# Refining a minibinder against an SMI1/KNR4 family protein

The target, an SMI1/KNR4 family protein from Bacteroidota: MNIEEALNEILEELVGDSTPKPSVPFSKGIPTLKKNFYRSLSPMLKSRFEKFGGWEESTHGDWLDITEMESFWESHIADERLSGIVTNVNSSINNWQNDAGSIFNDKRISVFAGSKYTYERIYLVWFDCIEEPELWVYDTNGEARYKDLLSYLESYINDDLTAFNKKWKLGEYH

The starting design, a 68-residue minibinder: GVSPSERKIRIIKRIRRYRDQFENVLGKFNKILDSGDTSKKAIEELEFLAMEMEITIKRILRALKKLQ

Structure prediction before any mutation:
Amino acid sequence: MNIEEALNEILEELVGDSTPKPSVPFSKGIPTLKKNFYRSLSPMLKSRFEKFGGWEESTHGDWLDITEMESFWESHIADERLSGIVTNVNSSINNWQNDAGSIFNDKRISVFAGSKYTYERIYLVWFDCIEEPELWVYDTNGEARYKDLLSYLESYINDDLTAFNKKWKLGEYH
Amino acid sequence: GVSPSERKIRIIKRIRRYRDQFENVLGKFNKILDSGDTSKKAIEELEFLAMEMEITIKRILRALKKLQ
């Protein structure tokens, strides 16, 4: 399964009352938690952000568009839903030492998804010399780590959220 | 591309996972409720867990609609 097929399949299986919003501009790349610091779009992430923007109530939490990801830099967020997402993600980062956002430098973390109402969140974790970031996925059951977006989507579609259960070391994938 | 019957099997497996998620969240909710902790922080956590249960039920309903 390629990334376009996986995105089409996940959309078909999960779309319901909430549907993805149109894509938004992403010429600067993928925002990280470091203000004004962007990562280059990987081929898989390019496909994801070209296909659609934000997607409320998707796989884990709300998948964020590029503009929503930039909101982690702001001290005030007018939109209540987005403010709740940012508050909850920052709370996890600030209060749990094992959260990916606590472990890695803010230049290495992007928030792919978050939730106003649950523990669900997805980080993109950027490693040197590796084109696709890992997905570190959190819910009430804990943490699961995926090699890339495609691996995560395949695991979700096949209902096998333990597919990437290997221990790893920083820089191991290059 | 998966077959219709293969898709139904996947959806049923997902509903079972959502059921297990609901049970886990309910367990955490009950632990706080049974502790007797009535602090503002405990009440906020109970609200957070209750919302997660509601969202999990919505996911089950969405999945059931896909079986029809």
């Amino acid at each position: 399964m390629n990334i376009e097929e996986a995105l089409n399949e996940i959309l078909e299986e999960l779309v319901g009352d909430s549907t993805p919003k149109p894509s938004v501009p992403f010429s600067k790349g993928i925002p990280t938690l470091k203000k004004n610091f962007y990562r280059s779009l990987s081929p898989m992430l390019k496909s994801r952000f070209e296909k659609f923007g934000g997607w409320e109530e998707s796989t884990h939490g709300d998948w964020l568009d590029i503009t929503e990801m930039e909101s982690f830099w702001e001290s005030h967020i007018a939109d209540e839903r987005l403010s709740g997402i940012v508050t909850n993600v920052n709370s996890s980062i600030n209060n749990w030492q094992n959260d990916a956002g606590s472990i890695f430098n803010d230049k290495r973390i992007s928030v792919f998804a978050g939730s106003k109402y649950t523990y669900e969140r997805i980080y993109l974790v950027w490693f040197d010399c590796i084109e696709e970031p890992e997905l570190w996925v959190y819910d009430t059951n804990g943490e699961a780590r995926y090699k890339d977006l495609l691996s995560y989507l395949e695991s979700y579609i096949n209902d096998d959220l333990t597919a990437f259960n290997k221990k790893w070391k920083l820089g191991e994938y290059h | 591309g998966v077959s219709p019957s293969e898709r139904k099997i996947r959806i049923i497996k997902r509903i079972r996972r959502y059921r297990d998620q609901f049970e886990n969240v309910l367990g955490k909710f009950n632990k706080i409720l049974d502790s007797g902790d009535t602090s503002k922080k405990a009440i906020e956590e109970l609200e957070f867990l209750a919302m997660e249960m509601e969202i999990t039920i919505k996911r089950i309903l969405r999945a059931l609609k896909k079986l029809q």

All structures and binding outcomes here were computed, and none was measured.

The binder met the site with two helices. On helix 1, Arg7, Arg10 and Arg14 formed salt bridges with an acidic patch made of target Glu9, Glu12 and Glu13, while Gln21, Asn24, Val25 and Lys28 lay along the target loop bearing Thr140 and Asn141. On helix 2, Phe48 rested against target Asn88 and the loop from Tyr117 to Tyr119, and Arg59 paired with target Glu120.

Each mutant was made from the best design so far and compared with it.

## 1. Q21M

Binder Gln21, on helix 1, hydrogen-bonded to target Asn141. It was swapped for methionine, which is similar in length but nonpolar.

The mutant was predicted to bind more weakly, so the starting design stayed. Met21 only grazed target Asp139 and Asn141, and binder Arg62 lost its hydrogen bond to the backbone of target Leu14. In this setting, methionine probably gave up a polar contact without gaining enough packing in return.

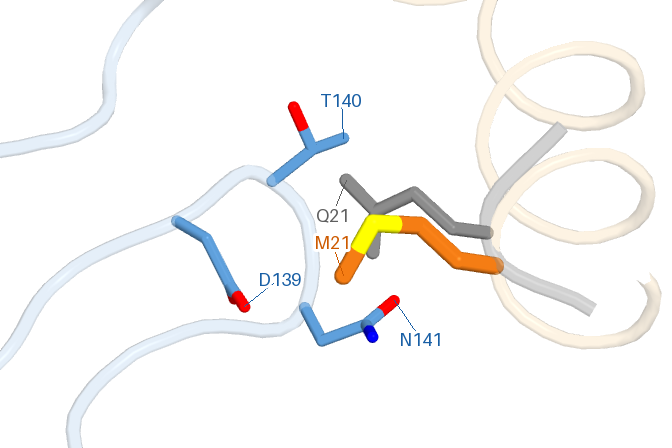
Q21M beside target Asp139, Thr140 and Asn141, with the old side chain in gray, the new one in orange and target residues in blue. Here and below, any dashes link polar atoms that lie close in one sampled model; only those that persist from model to model count as bonds in the text.

## 2. Q21M+E23L+L49D

The same swap of Gln21, the partner of target Asn141, came with two others. Neither Glu23 on binder helix 1 nor Leu49 on helix 2 had a lasting target contact.

The result was a large predicted gain, and all three swaps were carried forward. Asp49 hydrogen-bonded to target Tyr119, while Leu23 remained uninvolved. Met21 now lay against target Glu120, its backbone bonding to Thr140 and Asn141. New salt bridges joined binder Arg14 to target Asp17 and binder Arg17 to target Glu120 and Asp139, although some other helix 1 contacts disappeared.

Since Q21M alone was unfavorable, the gain needed at least one of its companions. Asp49 may have helped reseat the binder, but its effect was not separated from that of Leu23.

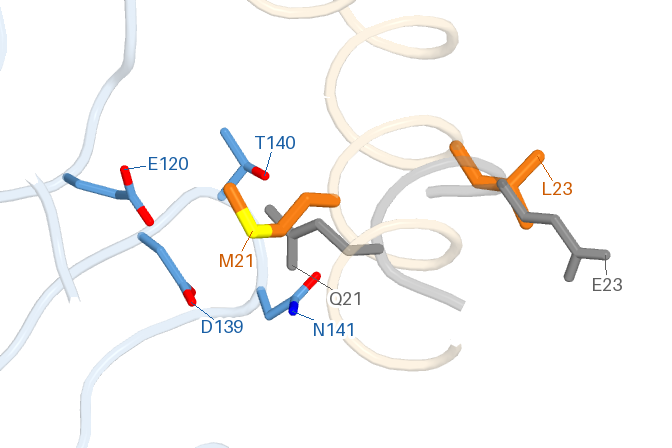
Q21M and E23L, shown with target Glu120, Asp139, Thr140 and Asn141.

## 3. N24Q

On binder helix 1, Asn24 sat against target Thr140 and hydrogen-bonded to its backbone and to Asn141. Glutamine kept the amide and added one carbon of reach.

The modelled interaction got much weaker, and Asn24 was retained. Gln24 still touched Thr140 but lost the hydrogen bonds, and the salt bridges from binder Arg14 to target Asp17 and binder Arg17 to target Glu120 broke. Hydrogen bonds depend on distance and angle, so the longer side chain probably overshot its partners.

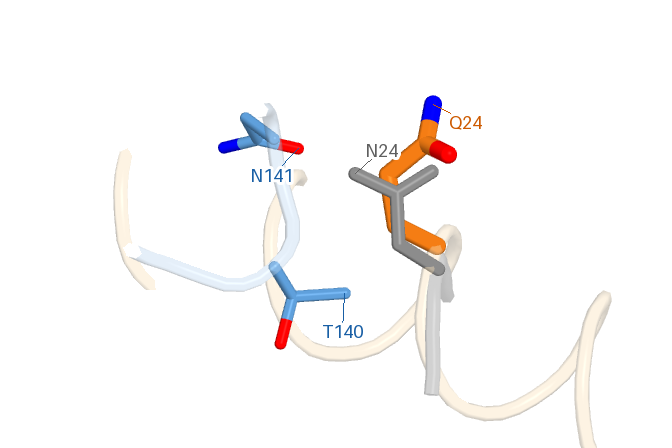
N24Q next to target Thr140 and Asn141.

## 4. K13R+R17S+R59G

On binder helix 1, Lys13 touched target Asp159, while Arg17 paired with target Glu120 and Asp139 and also contacted Thr59, His60, Asn141 and Phe164. Binder Arg59 reached the same Glu120 from helix 2.

These swaps were predicted to destabilize the complex greatly and were dropped. The mutant could not be placed reliably on the target, leaving no new contacts to interpret. Removing two positive charges beside Glu120 is a plausible cause, though no single swap can be blamed.

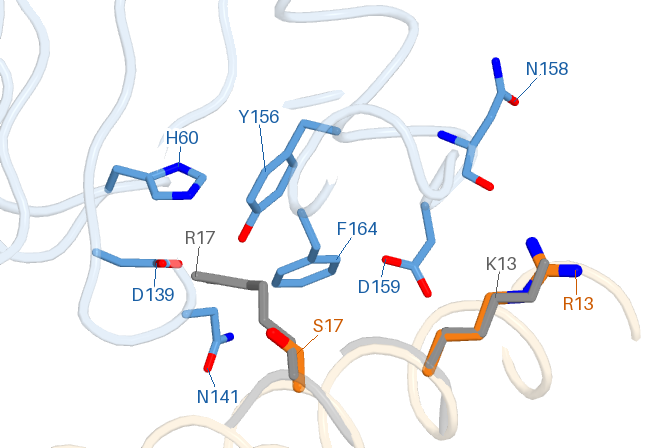
R17S and K13R, with the mutant laid onto the earlier design's pose, near target His60, Asp139, Asn141 and Asp159.

## 5. D20N+I55V

Binder Asp20, on helix 1, only brushed target Asn141, and Ile55, on helix 2, leaned on target Tyr117 and Thr118. The swaps removed a negative charge and a methyl group, respectively.

This mutant was predicted to bind more tightly and became the best design so far. Asn20 and Val55 kept their predecessors' contacts. Elsewhere, binder Val25 gained packing against target Tyr119 as binder Glu52 lost it, and binder Arg7 settled against target Glu13. Less negative charge near an acidic surface may have helped, as may a smaller side chain at the loop, but the contacts do not decide between them.

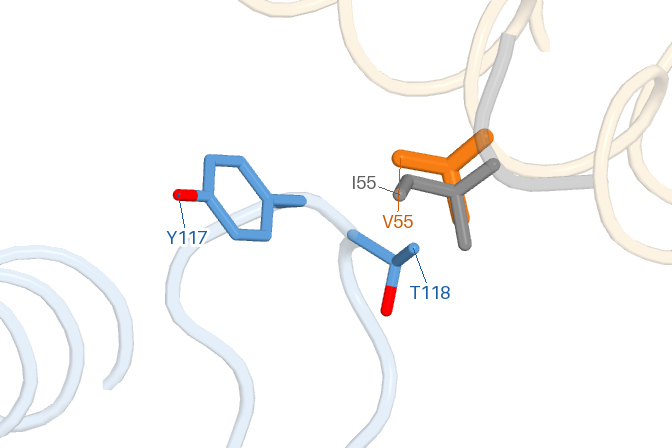
I55V with target Tyr117 and Thr118.

## 6. M51T

Met51, on binder helix 2, lay against target Tyr117. It was replaced by the shorter, branched threonine.

The modelled interaction got stronger, and the swap was kept. Thr51 touched the same tyrosine, and binder Arg7 lost its recent packing against target Glu13. These contacts do not explain the gain. Possibly a short side chain gives up less freedom on binding than a flexible methionine does.

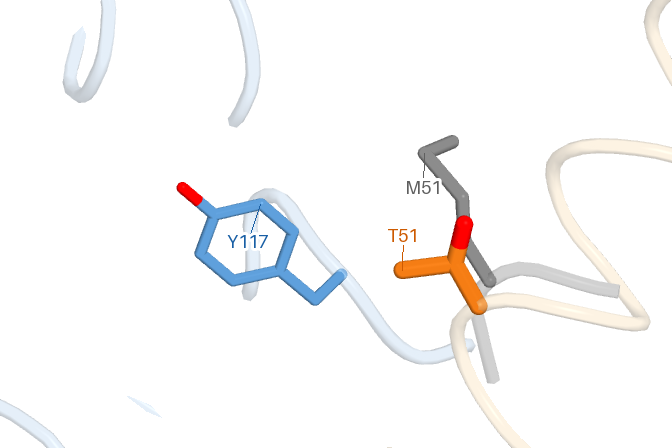
M51T beside target Tyr117.

## 7. M21A+E52D

Binder Met21 rested on target Glu120 and bonded through its backbone to Thr140 and Asn141. Binder Glu52, on helix 2, touched target Thr118 and hydrogen-bonded to Thr140 and the backbone of Tyr119. Both side chains were shortened.

A large predicted loss followed, and neither swap was kept. Ala21 preserved the backbone bonds but no longer reached Glu120. Asp52 held on to the target loop from Tyr117 to Tyr119 but lost Thr140, and binder Arg7 and Arg10 lost contacts at the acidic patch. Insufficient reach at either swapped position could account for the result.

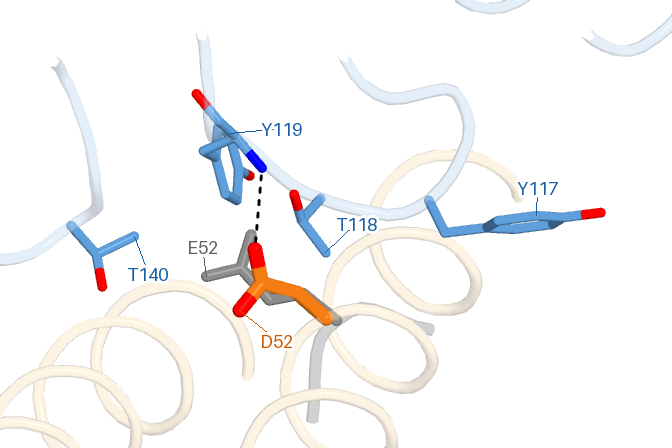
E52D among target Tyr117, Thr118, Tyr119 and Thr140.

## 8. R16Y+D49L+E52I

Three charged binder residues became more hydrophobic. Arg16, on helix 1, had touched target Thr162. On helix 2, Asp49 had hydrogen-bonded to target Tyr119, and Glu52 to that residue's backbone and to target Thr140.

The mutant was predicted to bind far more weakly and was set aside. Tyr16 found no lasting partner, Leu49 merely skimmed Tyr119, and Ile52 lay against target Thr118 and Tyr119 without the former hydrogen bonds. Binder Glu45 picked up a bond to Tyr119. This part of the target seems to favor hydrogen-bond acceptors over hydrocarbon, although R16Y may have contributed.

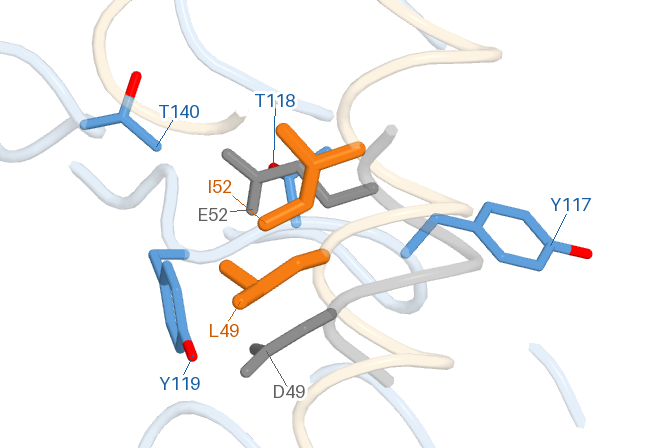
E52I and D49L with target Tyr117, Thr118, Tyr119 and Thr140.

## 9. R16Y+V25W

Two aromatic side chains entered binder helix 1. They replaced Arg16, which touched target Thr162, and Val25, which nestled against target Tyr119 and Thr140.

The pair was predicted to destabilize the complex severely, leaving the best design so far unchanged. No trustworthy bound arrangement emerged. Tryptophan may be too bulky for the space valine filled, but R16Y also appeared in the previous loss and cannot be ruled out.

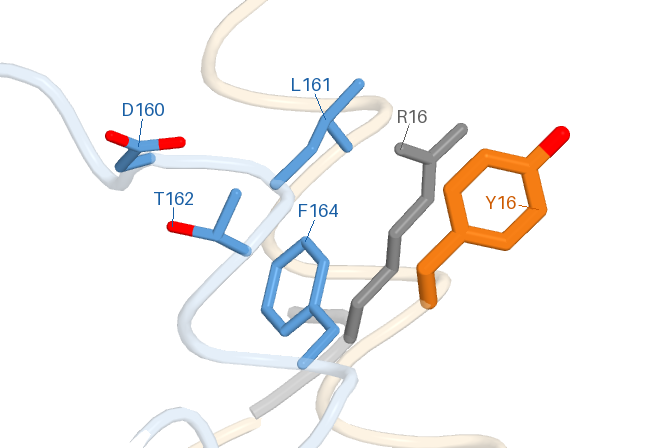
R16Y near target Asp160, Leu161, Thr162 and Phe164.

## 10. F48Q+D49E

On binder helix 2, Phe48 spread across target Asn88, Tyr117, Thr118 and Tyr119, and its neighbor Asp49 hydrogen-bonded to Tyr119. One swap removed the ring and the other lengthened the acid.

The modelled interaction weakened sharply, and both were discarded. Glu49 still bonded to Tyr119, but Gln48 offered only a hydrogen bond to the Tyr117 backbone. Binder Arg17 and Met21 also lost their backbone bonds to target Asn141. Loss of the ring's broad packing is the likelier cause, though it was not tested alone.

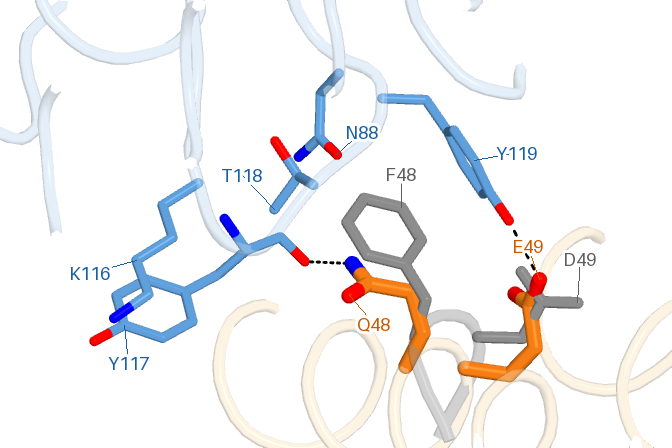
F48Q and D49E beside target Asn88 and Lys116 through Tyr119.

## 11. E52K

This swap reversed the charge of binder Glu52, which touched target Thr118 and hydrogen-bonded to Thr140 and the Tyr119 backbone.

The predicted loss was large, and Glu52 stayed. The mutant's position on the target was too uncertain to assign contacts. Lysine might seem suited to an acidic target, but its charged amine cannot accept hydrogen bonds. A need for an acceptor with glutamate's reach would also fit the aspartate and isoleucine mutants.

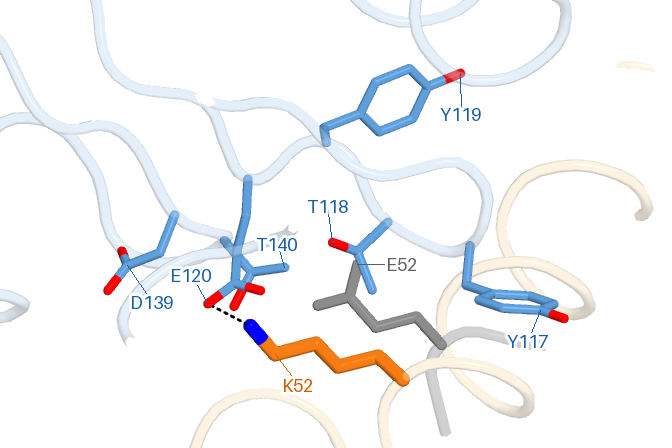
E52K with target Tyr117 through Glu120, Asp139 and Thr140.

## 12. R16M+R59G

Two binder arginines were replaced: Arg16, which met target Thr162, and Arg59, which formed a salt bridge with target Glu120.

Binding was predicted to be much weaker, so both arginines remained. Neither Met16 nor Gly59 kept a consistent target contact, and binder Val25 came away from target Tyr119 and Thr140. The missing salt bridge and glycine's tendency to loosen helices are likely factors, but neither swap was tried by itself.

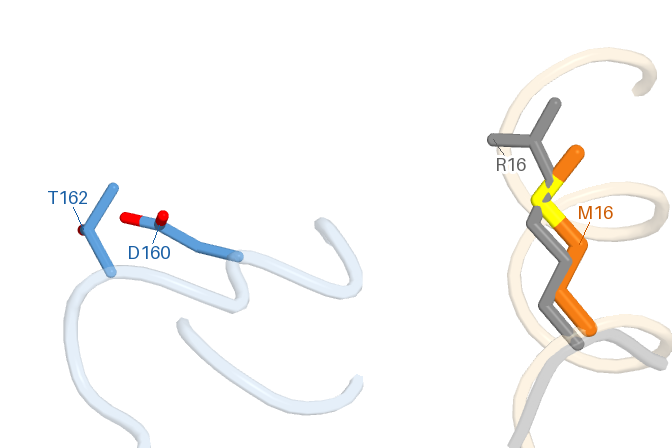
R16M near target Asp160 and Thr162.

## 13. R7A+R14K

On binder helix 1, Arg7 paired with target Glu12 and Glu13. Binder Arg14 paired with target Glu13 and Asp17, hydrogen-bonded to the Glu13 backbone and lay against Tyr156.

The swaps brought a steep predicted loss and were not kept. No dependable model of the complex was obtained. Alanine removes a charge, while lysine keeps the charge but lacks arginine's flat, multi-donor end group. Either change could have loosened the hold on the acidic patch.

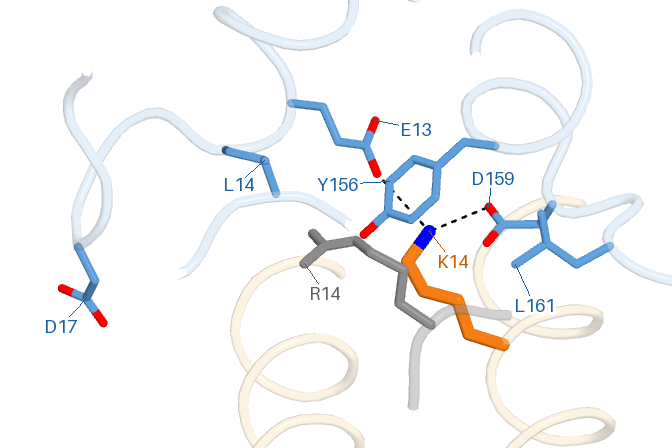
R14K among target Glu13, Leu14, Asp17, Tyr156, Asp159 and Leu161.

## 14. M21E

Binder Met21, lying against target Glu120 with its backbone bonded to Thr140 and Asn141, was swapped for glutamate.

This was predicted to destabilize the complex strongly, and Met21 was retained. Glu21 put a negative charge close to target Glu120 and Asp139, making repulsion the likely cause. Farther along the helix, binder Arg10 lost its salt bridge to target Glu13, and binder Arg14 its bridge to target Asp17.

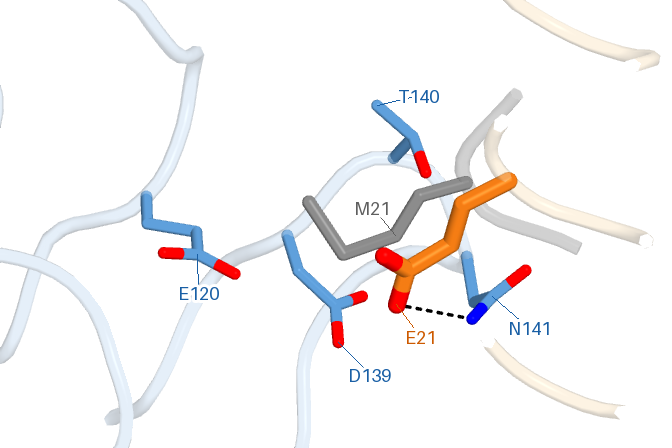
M21E beside target Glu120, Asp139, Thr140 and Asn141.

## 15. R10M+K13R

On helix 1, binder Arg10 formed salt bridges with target Glu9 and Glu13 and bonded to the Ile157 backbone. Binder Lys13 bonded to the backbone of target Asn158 and touched Asp160.

The modelled interaction got weaker, and the swaps were dropped. Met10 touched Glu13 and Ile157 but made no polar bonds. Arg13 kept the Asn158 bond and shifted its packing to target Asp159. The lost salt bridges probably mattered more, although the two effects were not separated.

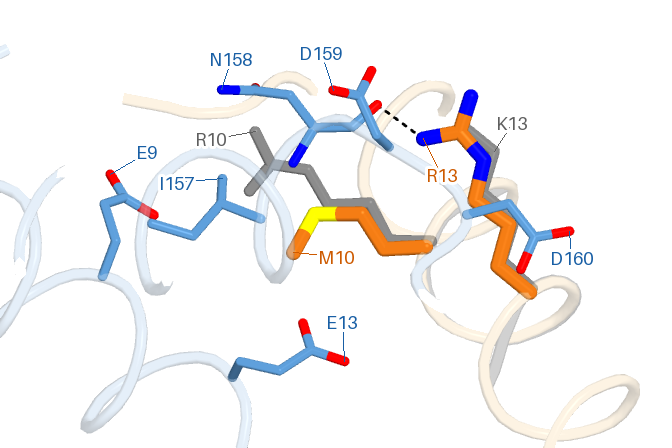
R10M and K13R with target Glu9, Glu13 and Ile157 through Asp160.

## What the predictions favor

The best design overall carried D20N+Q21M+E23L+L49D+M51T+I55V, from mutants 2, 5 and 6, and was predicted to bind far more tightly than the start.

Its sequence: GVSPSERKIRIIKRIRRYRNMFLNVLGKFNKILDSGDTSKKAIEELEFDATEMEVTIKRILRALKKLQ

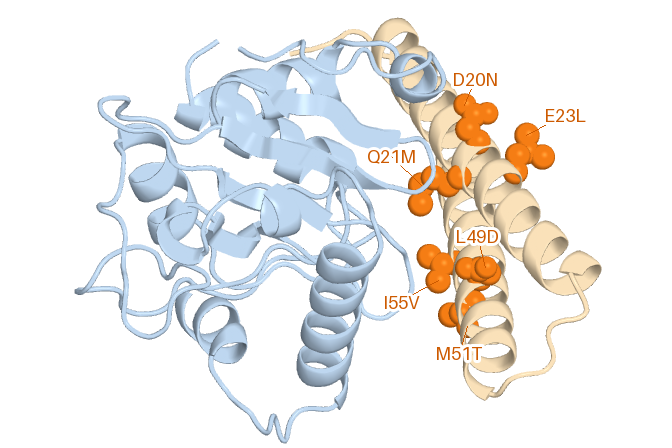
The whole final complex, with the target in pale blue, the binder in pale orange and side chains that differ from the start as orange spheres.

On binder helix 1, the predictions favor arginines at positions 7, 10 and 14, facing the target's acidic stretch from Glu9 to Asp17. They also favor binder Arg17 and Arg59 around target Glu120, and binder Arg16 beside target Thr162, though all this evidence came from combined swaps. Along the loop carrying target Thr140 and Asn141, the preferred binder residues are a short amide at 24, probably a compact nonpolar side chain at 25, and methionine at 21 when accompanied by Leu23 and Asp49.

On helix 2, facing target Tyr117 to Tyr119, they favor an aromatic ring at 48, the hydrogen-bond acceptors Asp49 and Glu52, and small branched side chains at 51 and 55.

The predictions argue against an acid at 21, a positive charge at 52 and a longer amide at 24. Less directly, they discourage bulk at 25, hydrocarbon side chains at 49 and 52, and removal of the interface arginines. Although this target is acidic, the favored charge and reach at each binder position depend on its immediate neighbors.